# An antibody Fv against a Streptomyces RICIN domain-containing protein

The most distinctive residue of this site was an arginine on a target loop, where three antibody loops met. It belonged to a RICIN domain-containing protein from Streptomyces, and the sequence used may represent just one domain.

Target: MAAAQLDLYRYFKPGKDHLSSVWHVPDGYNREGSMGRLSTAPAPGTHPLYLCVVRGDHFLTGDVNCEGQQYVTRLGWIQDAPQSGVPSAPLYRCLGGGRQLFESNDPNCEGMTNAGGPLGYTLTG

Starting Fv: VH: EVQLQQSGPELVKPGASVKMSCKASGYTFTKYAMHWVKQKPGQGLEWIGFILPANGNSKYNEKFKGKATLTSDKSSSTAYMELSSLTSKDSAVYYCARARSILDYLEYWGQGTTLTVSS VL: DVLMTQTPLSLPVSLGDQASISCRSSQSLETSSGINLLEWYLQKPGQSPKLLIYKASNRASGVPDRFSGSGSGTDFTLKISRVEAEDLGVYYCFQDKEDPLTFGGGTKLEIK

Folding the sequences together gives this model.
């Protein structure tokens, strides 16, 4: 039985923070768009994707310990790799101005620094 | 135990280039940025930039663009810094350093590589 | 660039004295969540810098409680309640809020 999927949207709060979420976000954040979808349950070839906080700003990781930073919640499950017949997009960690982390499907991080990844592959079909 | 072992001192002539190394152990090299810091005698510490070993991307302090080139070799867990067009102003101790965790303060430091540029 | 200004440049003390070192930044180091991204390092002669205080006021592991950091925004202070011989060296403040990362000019703590 296939798990339900939720869109992973990127949000920003001007002058402050980028936040990626499949759910409601706090006031003051503007939605920038979907970066693909996450599964709502574990499946073979997937791993959990966690929302964490560093320096008061949000980022995503597959590490439940948040790479030594503060855990917020699990957003869902993301593919470890592309799978045959399953449309997907890579999800990268990007470093922008003000030493702020954000996520993007663009391997060039929209002209910023690609700081790692892919974190996994979101569903696009 | 995280360790950063830097290459030995360098004595070079003006106009030359030098490439120094920082070998990492005790952690997964590709998971953390490697930073470089200059310490000129009597002038304190200056941040040069960092390299991300996982993908080879780097970011530089504007003051060091064109002077420093950061590279790394994943197979040997070694970060490198090349300094070009050397002058006496480049004589300094150079440190590699790793943050404690993502976007944290610099906690793990190499022992430093002394560069002397002399005619 | 965020300019970090330390005072004094040299601080002669007798062992057992209290010492106080100031660091001012040209921009606020406080994030929107109230976290001050300022660190203090001690560099002893011939050694690499070592972390004393992170995020303005938190002591790093193994740092004695005679060291304390305080301040917010643009104005920060490191205090040593009773100076010991092993505390001598150069103290640097450091900001990691904005690129380029920047250090203060240093304060040399030395015996009178």
């Amino acid at each position: 039985m296939a798990a339900a999927q939720l869109d992973l949207y990127r949000y920003f709060k001007p002058g402050k923070d980028h936040l990626s979420s499949v759910w409601h976000v706090p006031d003051g954040y503007n939605r920038e768009g979907s970066m693909g979808r996450l599964s709502t349950a574990p499946a073979p070839g997937t791993h959990p994707l966690y929302l964490c906080v560093v320096r008061g700003d949000h980022f995503l990781t597959g590490d439940v310990n948040c790479e030594g930073q503060q855990y917020v919640t699990r957003l869902g499950w993301i593919q470890d790799a592309p799978q045959s017949g399953v449309p997907s997009a890579p999800l990268y960690r990007c470093l922008g101005g003000g030493r702020q982390l954000f996520e993007s499907n663009d391997p060039n991080c929209e002209g910023m620094t690609n700081a790692g990844g892919p974190l996994g592959y979101t569903l696009t079909g | 135990e995280v360790q950063l072992q830097q290459s030995g001192p360098e004595l070079v002539k003006p106009g030359a280039s030098v490439k120094m190394s920082c070998k990492a152990s005790g952690y997964t090299f590709t998971k953390y940025a490697m930073h470089w810091v200059k310490q000129k005698p009597g002038q304190g510490l200056e941040w040069i930039g960092f390299i991300l070993p996982a993908n080879g991307n780097s970011k530089y302090n504007e003051k060091f663009k064109g002077k420093a080139t950061l590279t790394s070799d994943k197979s040997s867990s070694t970060a490198y810094m090349e300094l070009s067009s050397l002058t006496s102003k480049d004589s300094a101790v150079y440190y590699c350093a790793r943050a404690r965790s993502i976007l944290d303060y610099l906690e793990y430091w190499g022992q430093g590589t002394t560069l002397t540029v002399s005619s | 660039d965020v300019l970090m200004t330390q005072t004094p440049l040299s601080l002669p003390v007798s062992l057992g004295d209290q010492a106080s070192i100031s660091c001012r930044s040209s921009q606020s180091l406080e994030t929107s969540s109230g976290i001050n991204l300022l660190e203090w390092y001690l560099q002893k002669p011939g050694q690499s810098p070592k972390l004393l205080i992170y995020k303005a006021s938190n002591r790093a592991s193994g740092v004695p409680d005679r060291f304390s950091g305080s301040g917010s925004g643009t104005d920060f202070t490191l205090k040593i309640s009773r100076v010991e011989a092993e505390d001598l060296g150069v103290y640097y403040c450091f900001q990691d809020k904005e690129d380029p990362l920047t250090f203060g000019g240093g304060t040399k703590l030395e015996i009178k």

All structures and outcomes here were computed predictions, with no experimental confirmation. H: and L: mark the binder's heavy and light chains, and target residues have no prefix. Numbering runs sequentially along each chain and follows no antibody scheme.

At the start, that arginine, Arg55, lay against CDR-H3 and CDR-L1 and hydrogen-bonded to the CDR-L3 backbone. CDR-L3 also held Arg99, while CDR-H2 rested on strand residues Leu95, Asn114 and Ala115. Each round made two mutations in the working design, the best so far, and they were carried forward only if they improved it.

## CDR-H2 and the pair of arginines

Round 1 changed H:leucine 52 to serine and L:aspartate 96 to serine, which the model said greatly weakened the interface. H:Leu52 had covered Ala115, and the L:Asp96 backbone had hydrogen-bonded to both arginines. The variant could not be placed reliably on the target, so any cost from losing a hydrophobic contact or a negative charge remained an inference.

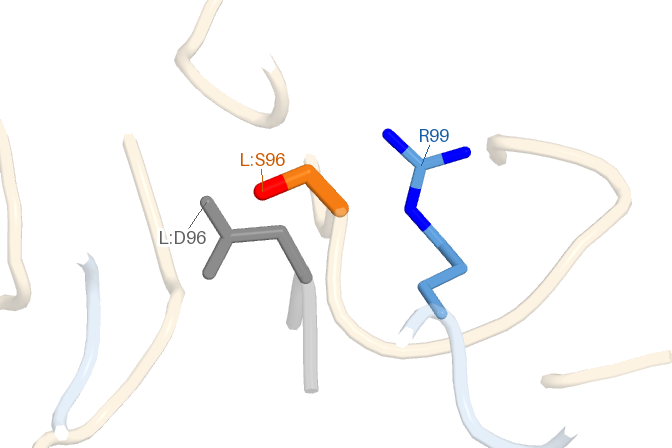
L:aspartate 96 to serine beside Arg99, with the old side chain gray, the new one orange and the target blue. Here and below, any dashes link polar atoms that lie close in one sampled model; the text goes by what most predictions agree on, which may be fewer bonds.

In round 2, introducing H:asparagine 57 to serine and L:serine 33 to glycine decreased predicted affinity. H:Ser57 preserved the hydrogen bond to the Asn114 backbone, while L:Gly33 gave up a faint contact with Arg55 and Gly56. Such small differences explained little, though glycine may have loosened CDR-L1.

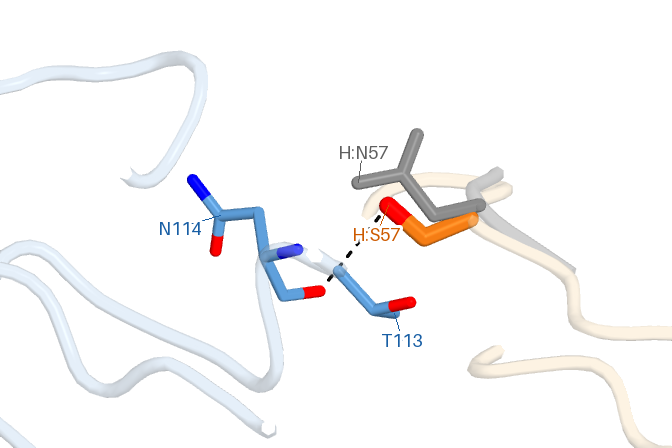
H:asparagine 57 to serine beside Thr113 and Asn114.

Round 3 took L:leucine 37 to isoleucine and L:aspartate 96 to valine, and the model suggested lower affinity than before. L:Ile37 still met Arg55, and L:Val96 retained the backbone bonds to the arginines. Elsewhere, H:Ser101 gained a hydrogen bond to the Glu67 backbone, but H:Phe50 left Leu95. Removing an acid from such positive surroundings was one plausible cost.

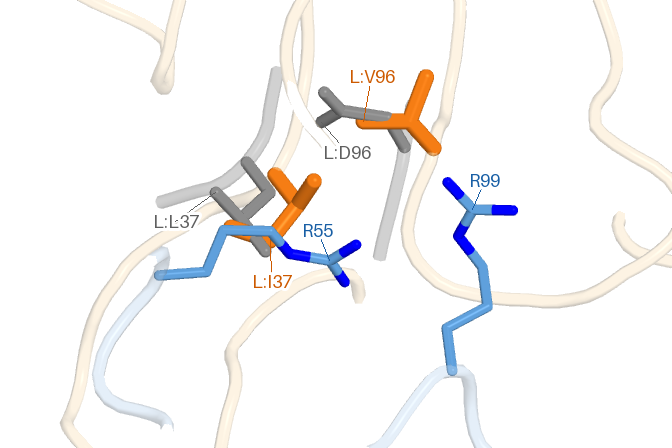
L:aspartate 96 to valine and L:leucine 37 to isoleucine, with Arg55 and Arg99.

What L:serine 33 to threonine and L:aspartate 96 to proline produced in round 4 was weaker predicted binding. The threonine settled against Gly56, and the proline still offered its backbone to both arginines. The contacts did not account for the decline, although the negative charge was again missing.

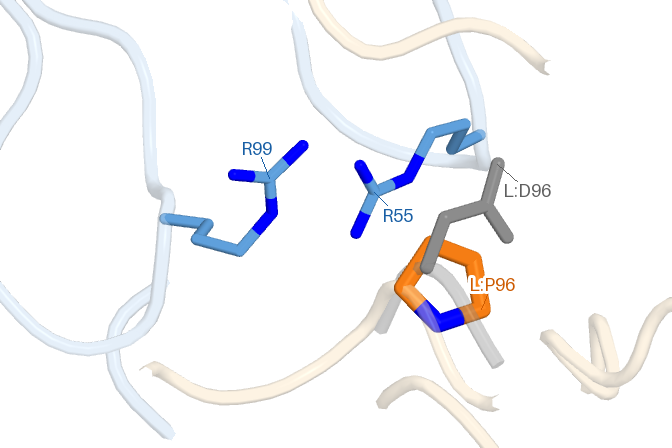
L:aspartate 96 to proline near Arg55 and Arg99.

## The strand surface under the heavy chain and CDR-L3

Round 5, H:leucine 103 to phenylalanine with L:leucine 101 to phenylalanine, amounted to a major downgrade in modelled binding. H:Leu103 of CDR-H3 had nestled among Val54, Arg55, Arg99 and the target's Leu101, while L:Leu101 had leaned on Arg99. No dependable complex emerged. An aromatic ring may have been too bulky for either space, particularly the well-surrounded heavy-chain one.

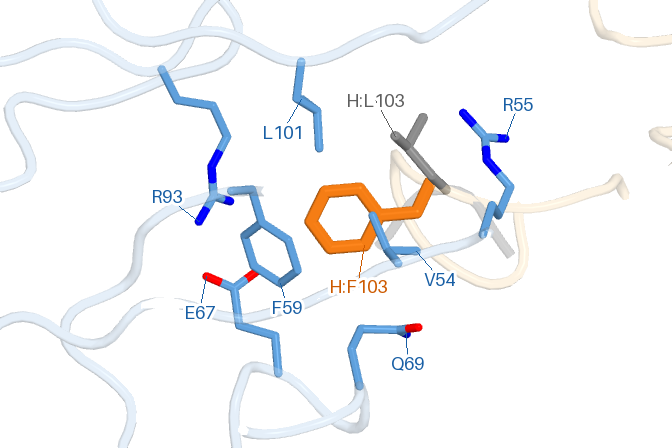
H:leucine 103 to phenylalanine among target residues including Val54, Arg55, Phe59 and Leu101.

Round 6 changed H:leucine 52 to proline and H:serine 101 to threonine, and there was reason to expect much weaker binding. The original residues had contacted Ala115 and hydrogen-bonded to Gln69, respectively, but the variant's placement was too uncertain to follow either interaction. Proline restricts the backbone and might have distorted CDR-H2.

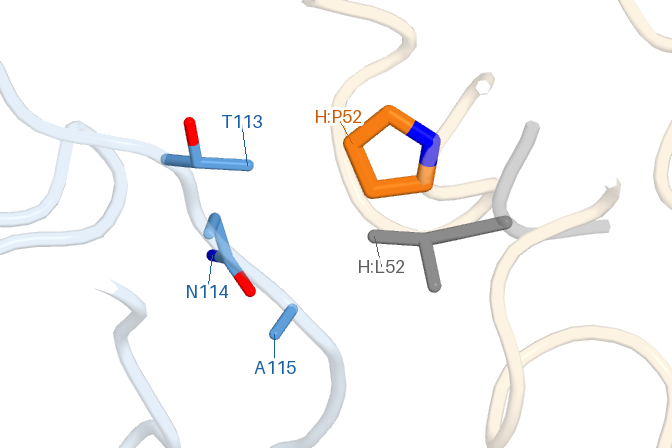
H:leucine 52 to proline beside Thr113, Asn114 and Ala115.

In round 7, L:aspartate 96 to tryptophan and L:aspartate 99 to tryptophan severely weakened the modelled interface. Both rings found partners, L:Trp96 against the arginines and L:Trp99 against Leu95 and Arg99, and Arg55 picked up salt bridges from H:Asp104 and L:Glu39. However, the L:Asp99 salt bridge to Arg99 disappeared, as did the H:Leu103 contact with Val54 and the L:Lys97 backbone bond to Arg55. Aromatic bulk seemed a poor substitute for two small acids, and the starting Fv remained the working design.

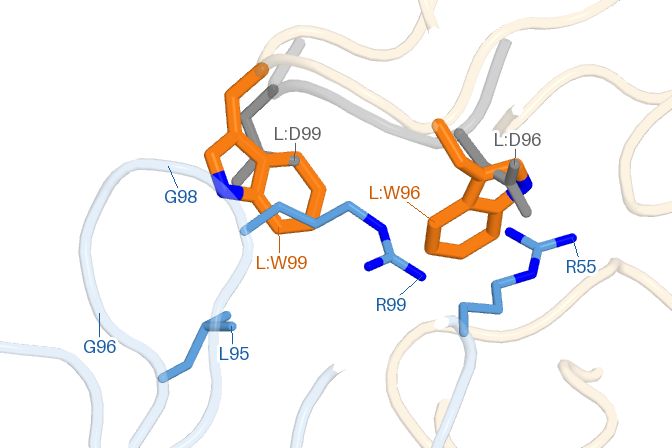
L:aspartate 96 to tryptophan and L:aspartate 99 to tryptophan, with Arg55, Leu95 and Arg99.

Introducing H:serine 101 to tyrosine and L:lysine 97 to threonine in round 8 increased predicted affinity, and both were kept. Where the serine had only hydrogen-bonded to Gln69, H:Tyr101 lay across Phe59, Glu67 and Gln69 and hydrogen-bonded to Glu67 and Arg93. A ring tipped with a hydroxyl plausibly suited this partly aromatic, partly polar patch, although H:Ile102 left Arg93 and H:Asp104 lost its bond to Gln69.

L:Thr97 surrendered the backbone bond to Arg55 and only grazed Gly98 and Arg99, but neighbouring L:Asp96 gained a salt bridge to Arg55. Removing a lysine near the arginines could also have helped, so neither mutation could take sole credit.

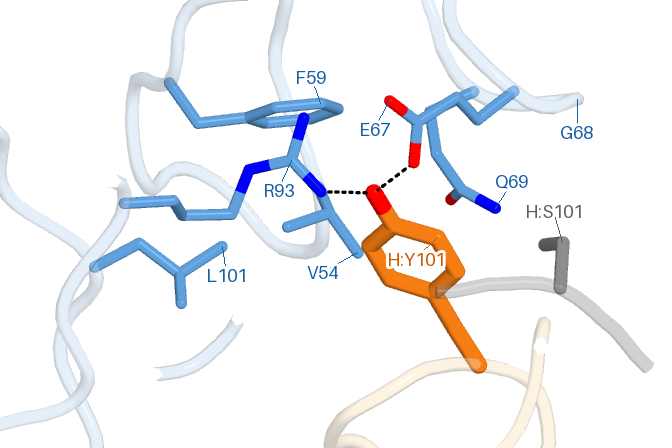
H:serine 101 to tyrosine with Phe59, Glu67, Gln69 and Arg93.

## The flanks at Gly56 and Thr113

Round 9 tried L:serine 28 to aspartate and L:serine 33 to histidine, which the model suggested left affinity about where it was. L:Asp28 just reached Lys16, where the serine had had no lasting partner. L:His33 turned a glancing contact into packing and a hydrogen bond with the Gly56 backbone. These extra CDR-L1 contacts brought no net benefit, and the pair was dropped.

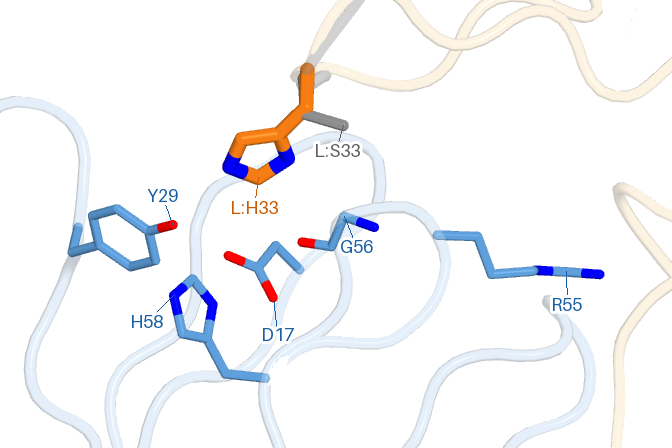
L:serine 33 to histidine near Asp17, Arg55 and Gly56.

What H:phenylalanine 50 to tyrosine and L:leucine 101 to isoleucine produced in round 10 was essentially unaltered predicted binding. H:Phe50 had by then only skimmed Leu95 and Arg99, whereas the tyrosine pressed against Leu95 and Thr113 and hydrogen-bonded to the latter. L:Ile101 stayed on Arg99, H:Leu103 reached Leu95, and L:Asp99 reached Gly97. The conservative pair appeared tolerated but was not retained.

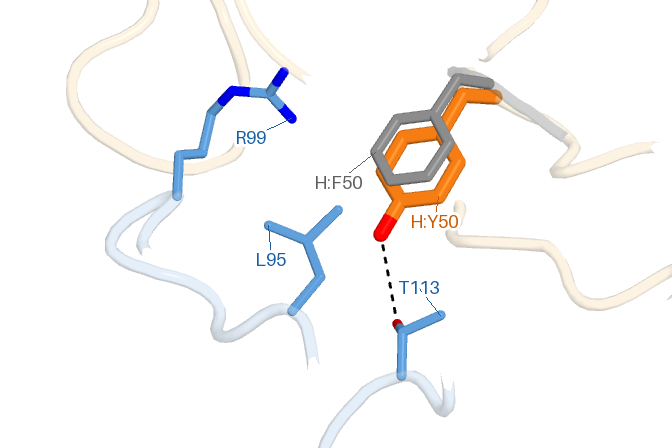
H:phenylalanine 50 to tyrosine with Leu95, Arg99 and Thr113.

## The Gly15–Lys16 loop

Round 11, H:asparagine 57 to alanine with L:threonine 97 to serine, was an upgrade to computed binding and became the working design. H:Ala57 lost the bond to the Asn114 backbone, keeping only marginal contact there and with Thr113. L:Ser97, however, traded the threonine's faint contacts for a hydrogen bond from its backbone to Lys16, and L:Ser32 closed onto Gly15 with packing and hydrogen bonds. The smaller CDR-L3 side chain may have let the light chain sit closer to this loop, though its effect was not isolated.

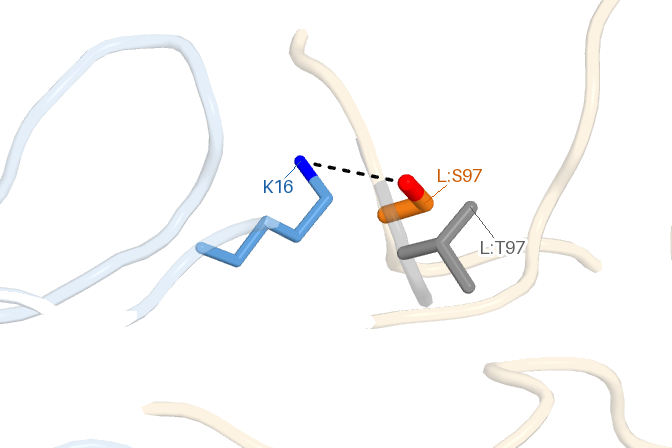
L:threonine 97 to serine beside Lys16.

Round 12 combined H:leucine 52 to proline with L:serine 32 to glycine, giving reason to expect far weaker binding. The proline still covered Ala115, but L:Gly32 let go of Gly15 entirely. H:Asn55 lost its bond to the Asn114 backbone, H:Tyr101 left Gln69, and L:Leu37 left Lys16. New backbone bonds, from H:Ala57 to Asn114 and from H:Leu103 to both arginines, did not compensate. Stiffening one loop while loosening another may have shifted the whole fit.

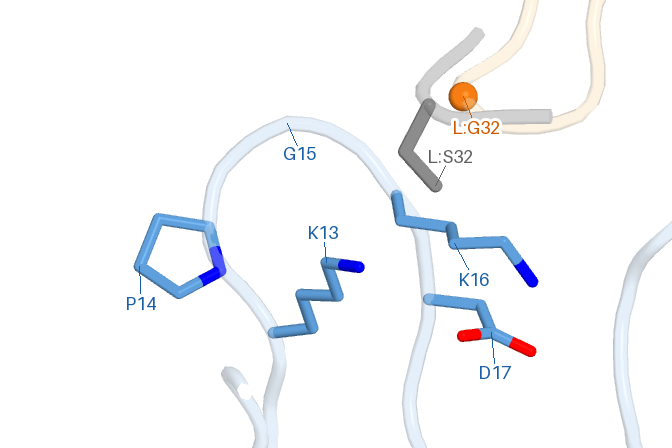
L:serine 32 to glycine beside the target stretch from Lys13 to Asp17.

In round 13, the model said that L:serine 32 to aspartate and L:leucine 101 to alanine weakened the interface. L:Asp32 exchanged the hold on Gly15 for contact with Lys16 and a salt bridge to Lys13. L:Ala101 scarcely reached Arg99, which H:Phe50 now touched. L:Asp96 switched its salt bridge from Arg55 to Arg99, and Lys16 lost both L:Leu37 and L:Ser97. The new charge pairing apparently could not repay the lost hydrogen bonds and packing.

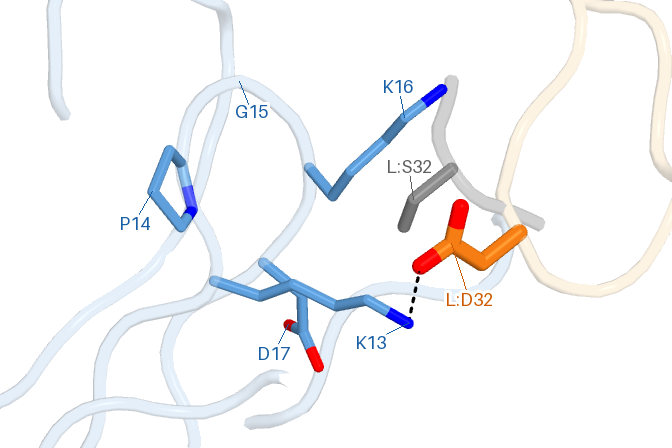
L:serine 32 to aspartate with Lys13, Gly15 and Lys16.

## Between Lys16 and Arg55

Round 14 changed H:lysine 59 to leucine and L:leucine 37 to serine, leaving modelled affinity much lower than before. Either side chain at H:59 merely brushed Thr113. L:Leu37 had spanned Lys16 and Arg55, whereas serine offered only a hydrogen bond to Arg55. That arginine lost its salt bridges to H:Asp104 and L:Asp96, and L:Ser32 lost a bond to Gly15. The leucine probably supported the long aliphatic stems of both basic residues.

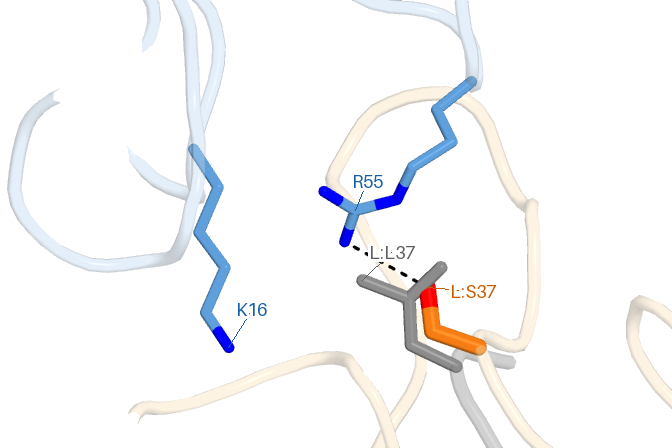
L:leucine 37 to serine with Lys16 and Arg55.

What H:leucine 52 to phenylalanine and L:aspartate 96 to tryptophan produced in round 15 was far weaker predicted binding. The leucine had rested on Ala115, and the aspartate had supplied backbone bonds to both arginines plus a salt bridge to Arg55. With no trustworthy arrangement for the variant, crowding and lost charge were only likely explanations.

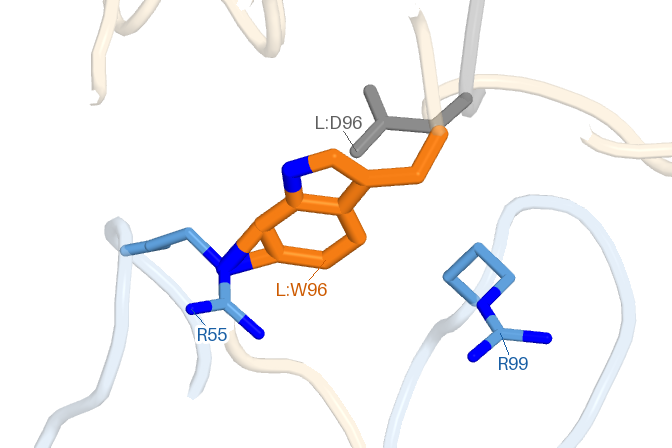
L:aspartate 96 to tryptophan near Arg55 and Arg99.

Round 16, L:serine 33 to glycine with L:serine 97 to glutamine, counted as a downgrade in predicted binding. Glycine again lost the light touch on Arg55 and Gly56. L:Gln97 dropped the backbone bond to Lys16 and made only tenuous contact with Arg55, Gly98 and Arg99. The L:Ser32 hydrogen bonds to Gly15 and the H:Asp104 salt bridge to Arg55 also vanished. This fitted a preference for a small residue at L:97, but L:Gly33 had accompanied a decline before.

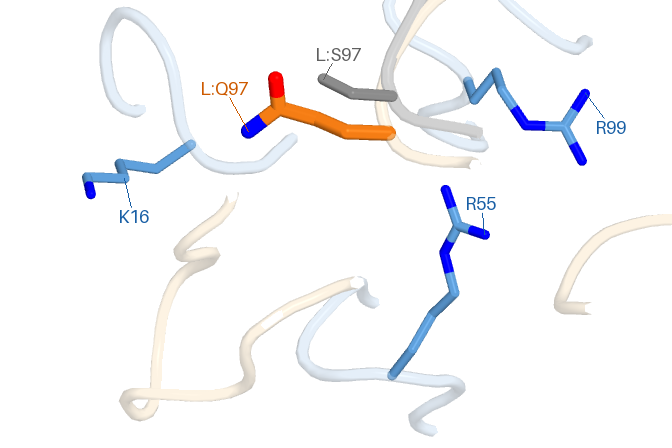
L:serine 97 to glutamine with Lys16, Arg55 and Arg99.

Round 17 took H:aspartate 104 to tryptophan and L:threonine 31 to tyrosine, and binding was expected to be much weaker. H:Asp104 had lain against Arg55 and paired with its charge, while L:Thr31 had touched Lys16. The model found no convincing placement, perhaps because two large rings crowded these basic residues while an acid was removed.

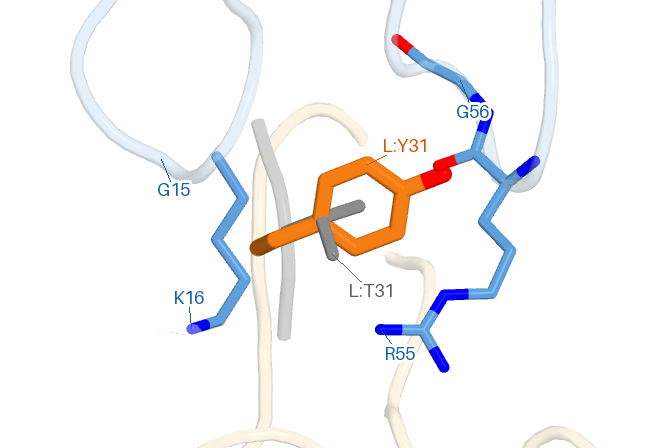
L:threonine 31 to tyrosine, laid onto the earlier design's pose, with Gly15, Lys16, Arg55 and Gly56.

## The whole interface

The best design was that of round 11, predicted to bind far better than the start. Its net mutations were H:serine 101 to tyrosine, H:asparagine 57 to alanine and L:lysine 97 to serine, the last by way of threonine.

Final Fv: VH: EVQLQQSGPELVKPGASVKMSCKASGYTFTKYAMHWVKQKPGQGLEWIGFILPANGASKYNEKFKGKATLTSDKSSSTAYMELSSLTSKDSAVYYCARARYILDYLEYWGQGTTLTVSS VL: DVLMTQTPLSLPVSLGDQASISCRSSQSLETSSGINLLEWYLQKPGQSPKLLIYKASNRASGVPDRFSGSGSGTDFTLKISRVEAEDLGVYYCFQDSEDPLTFGGGTKLEIK

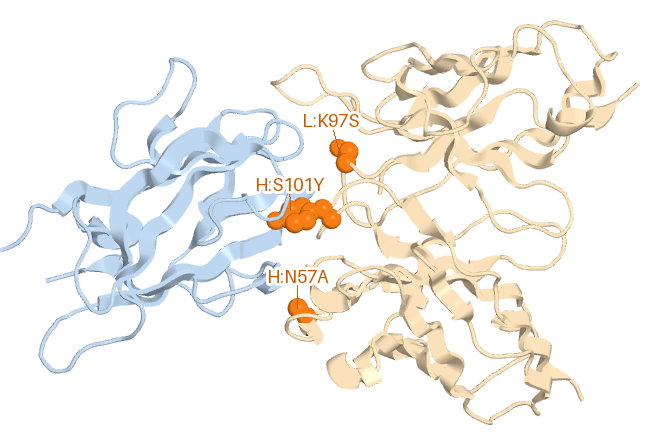
The final complex, with the target pale blue, the binder pale orange and side chains that differ from the start as orange spheres.

The predictions favored meeting the target's basic residues with acids: H:Asp104 and L:Asp96 for Arg55, L:Asp99 for Arg99, and L:Glu98 for Lys16. Medium-sized aliphatic side chains supported the same residues from H:Leu103, L:Ile35, L:Leu37 and L:Leu101, with isoleucine apparently acceptable at the last. Small serines at L:32 and L:97 suited the close hydrogen bonding to Gly15 and Lys16.

On the heavy-chain side, the predictions favored tyrosine at H:101 over Phe59, Glu67 and Gln69, beside H:Ile102 on the target's Leu101. CDR-H2 completed the interface with an aromatic residue at H:50 on Leu95, H:Leu52 on Ala115, and H:Asn55 bonded to the Asn114 backbone.

Because mutations always came in pairs, each single-position preference remained an inference. The predictions disfavored designs that removed acids near the arginines, crowded Arg55 or Lys16 with large rings, replaced H:Leu52, shortened L:Leu37 or L:Leu101, or put glycine at L:32 or L:33.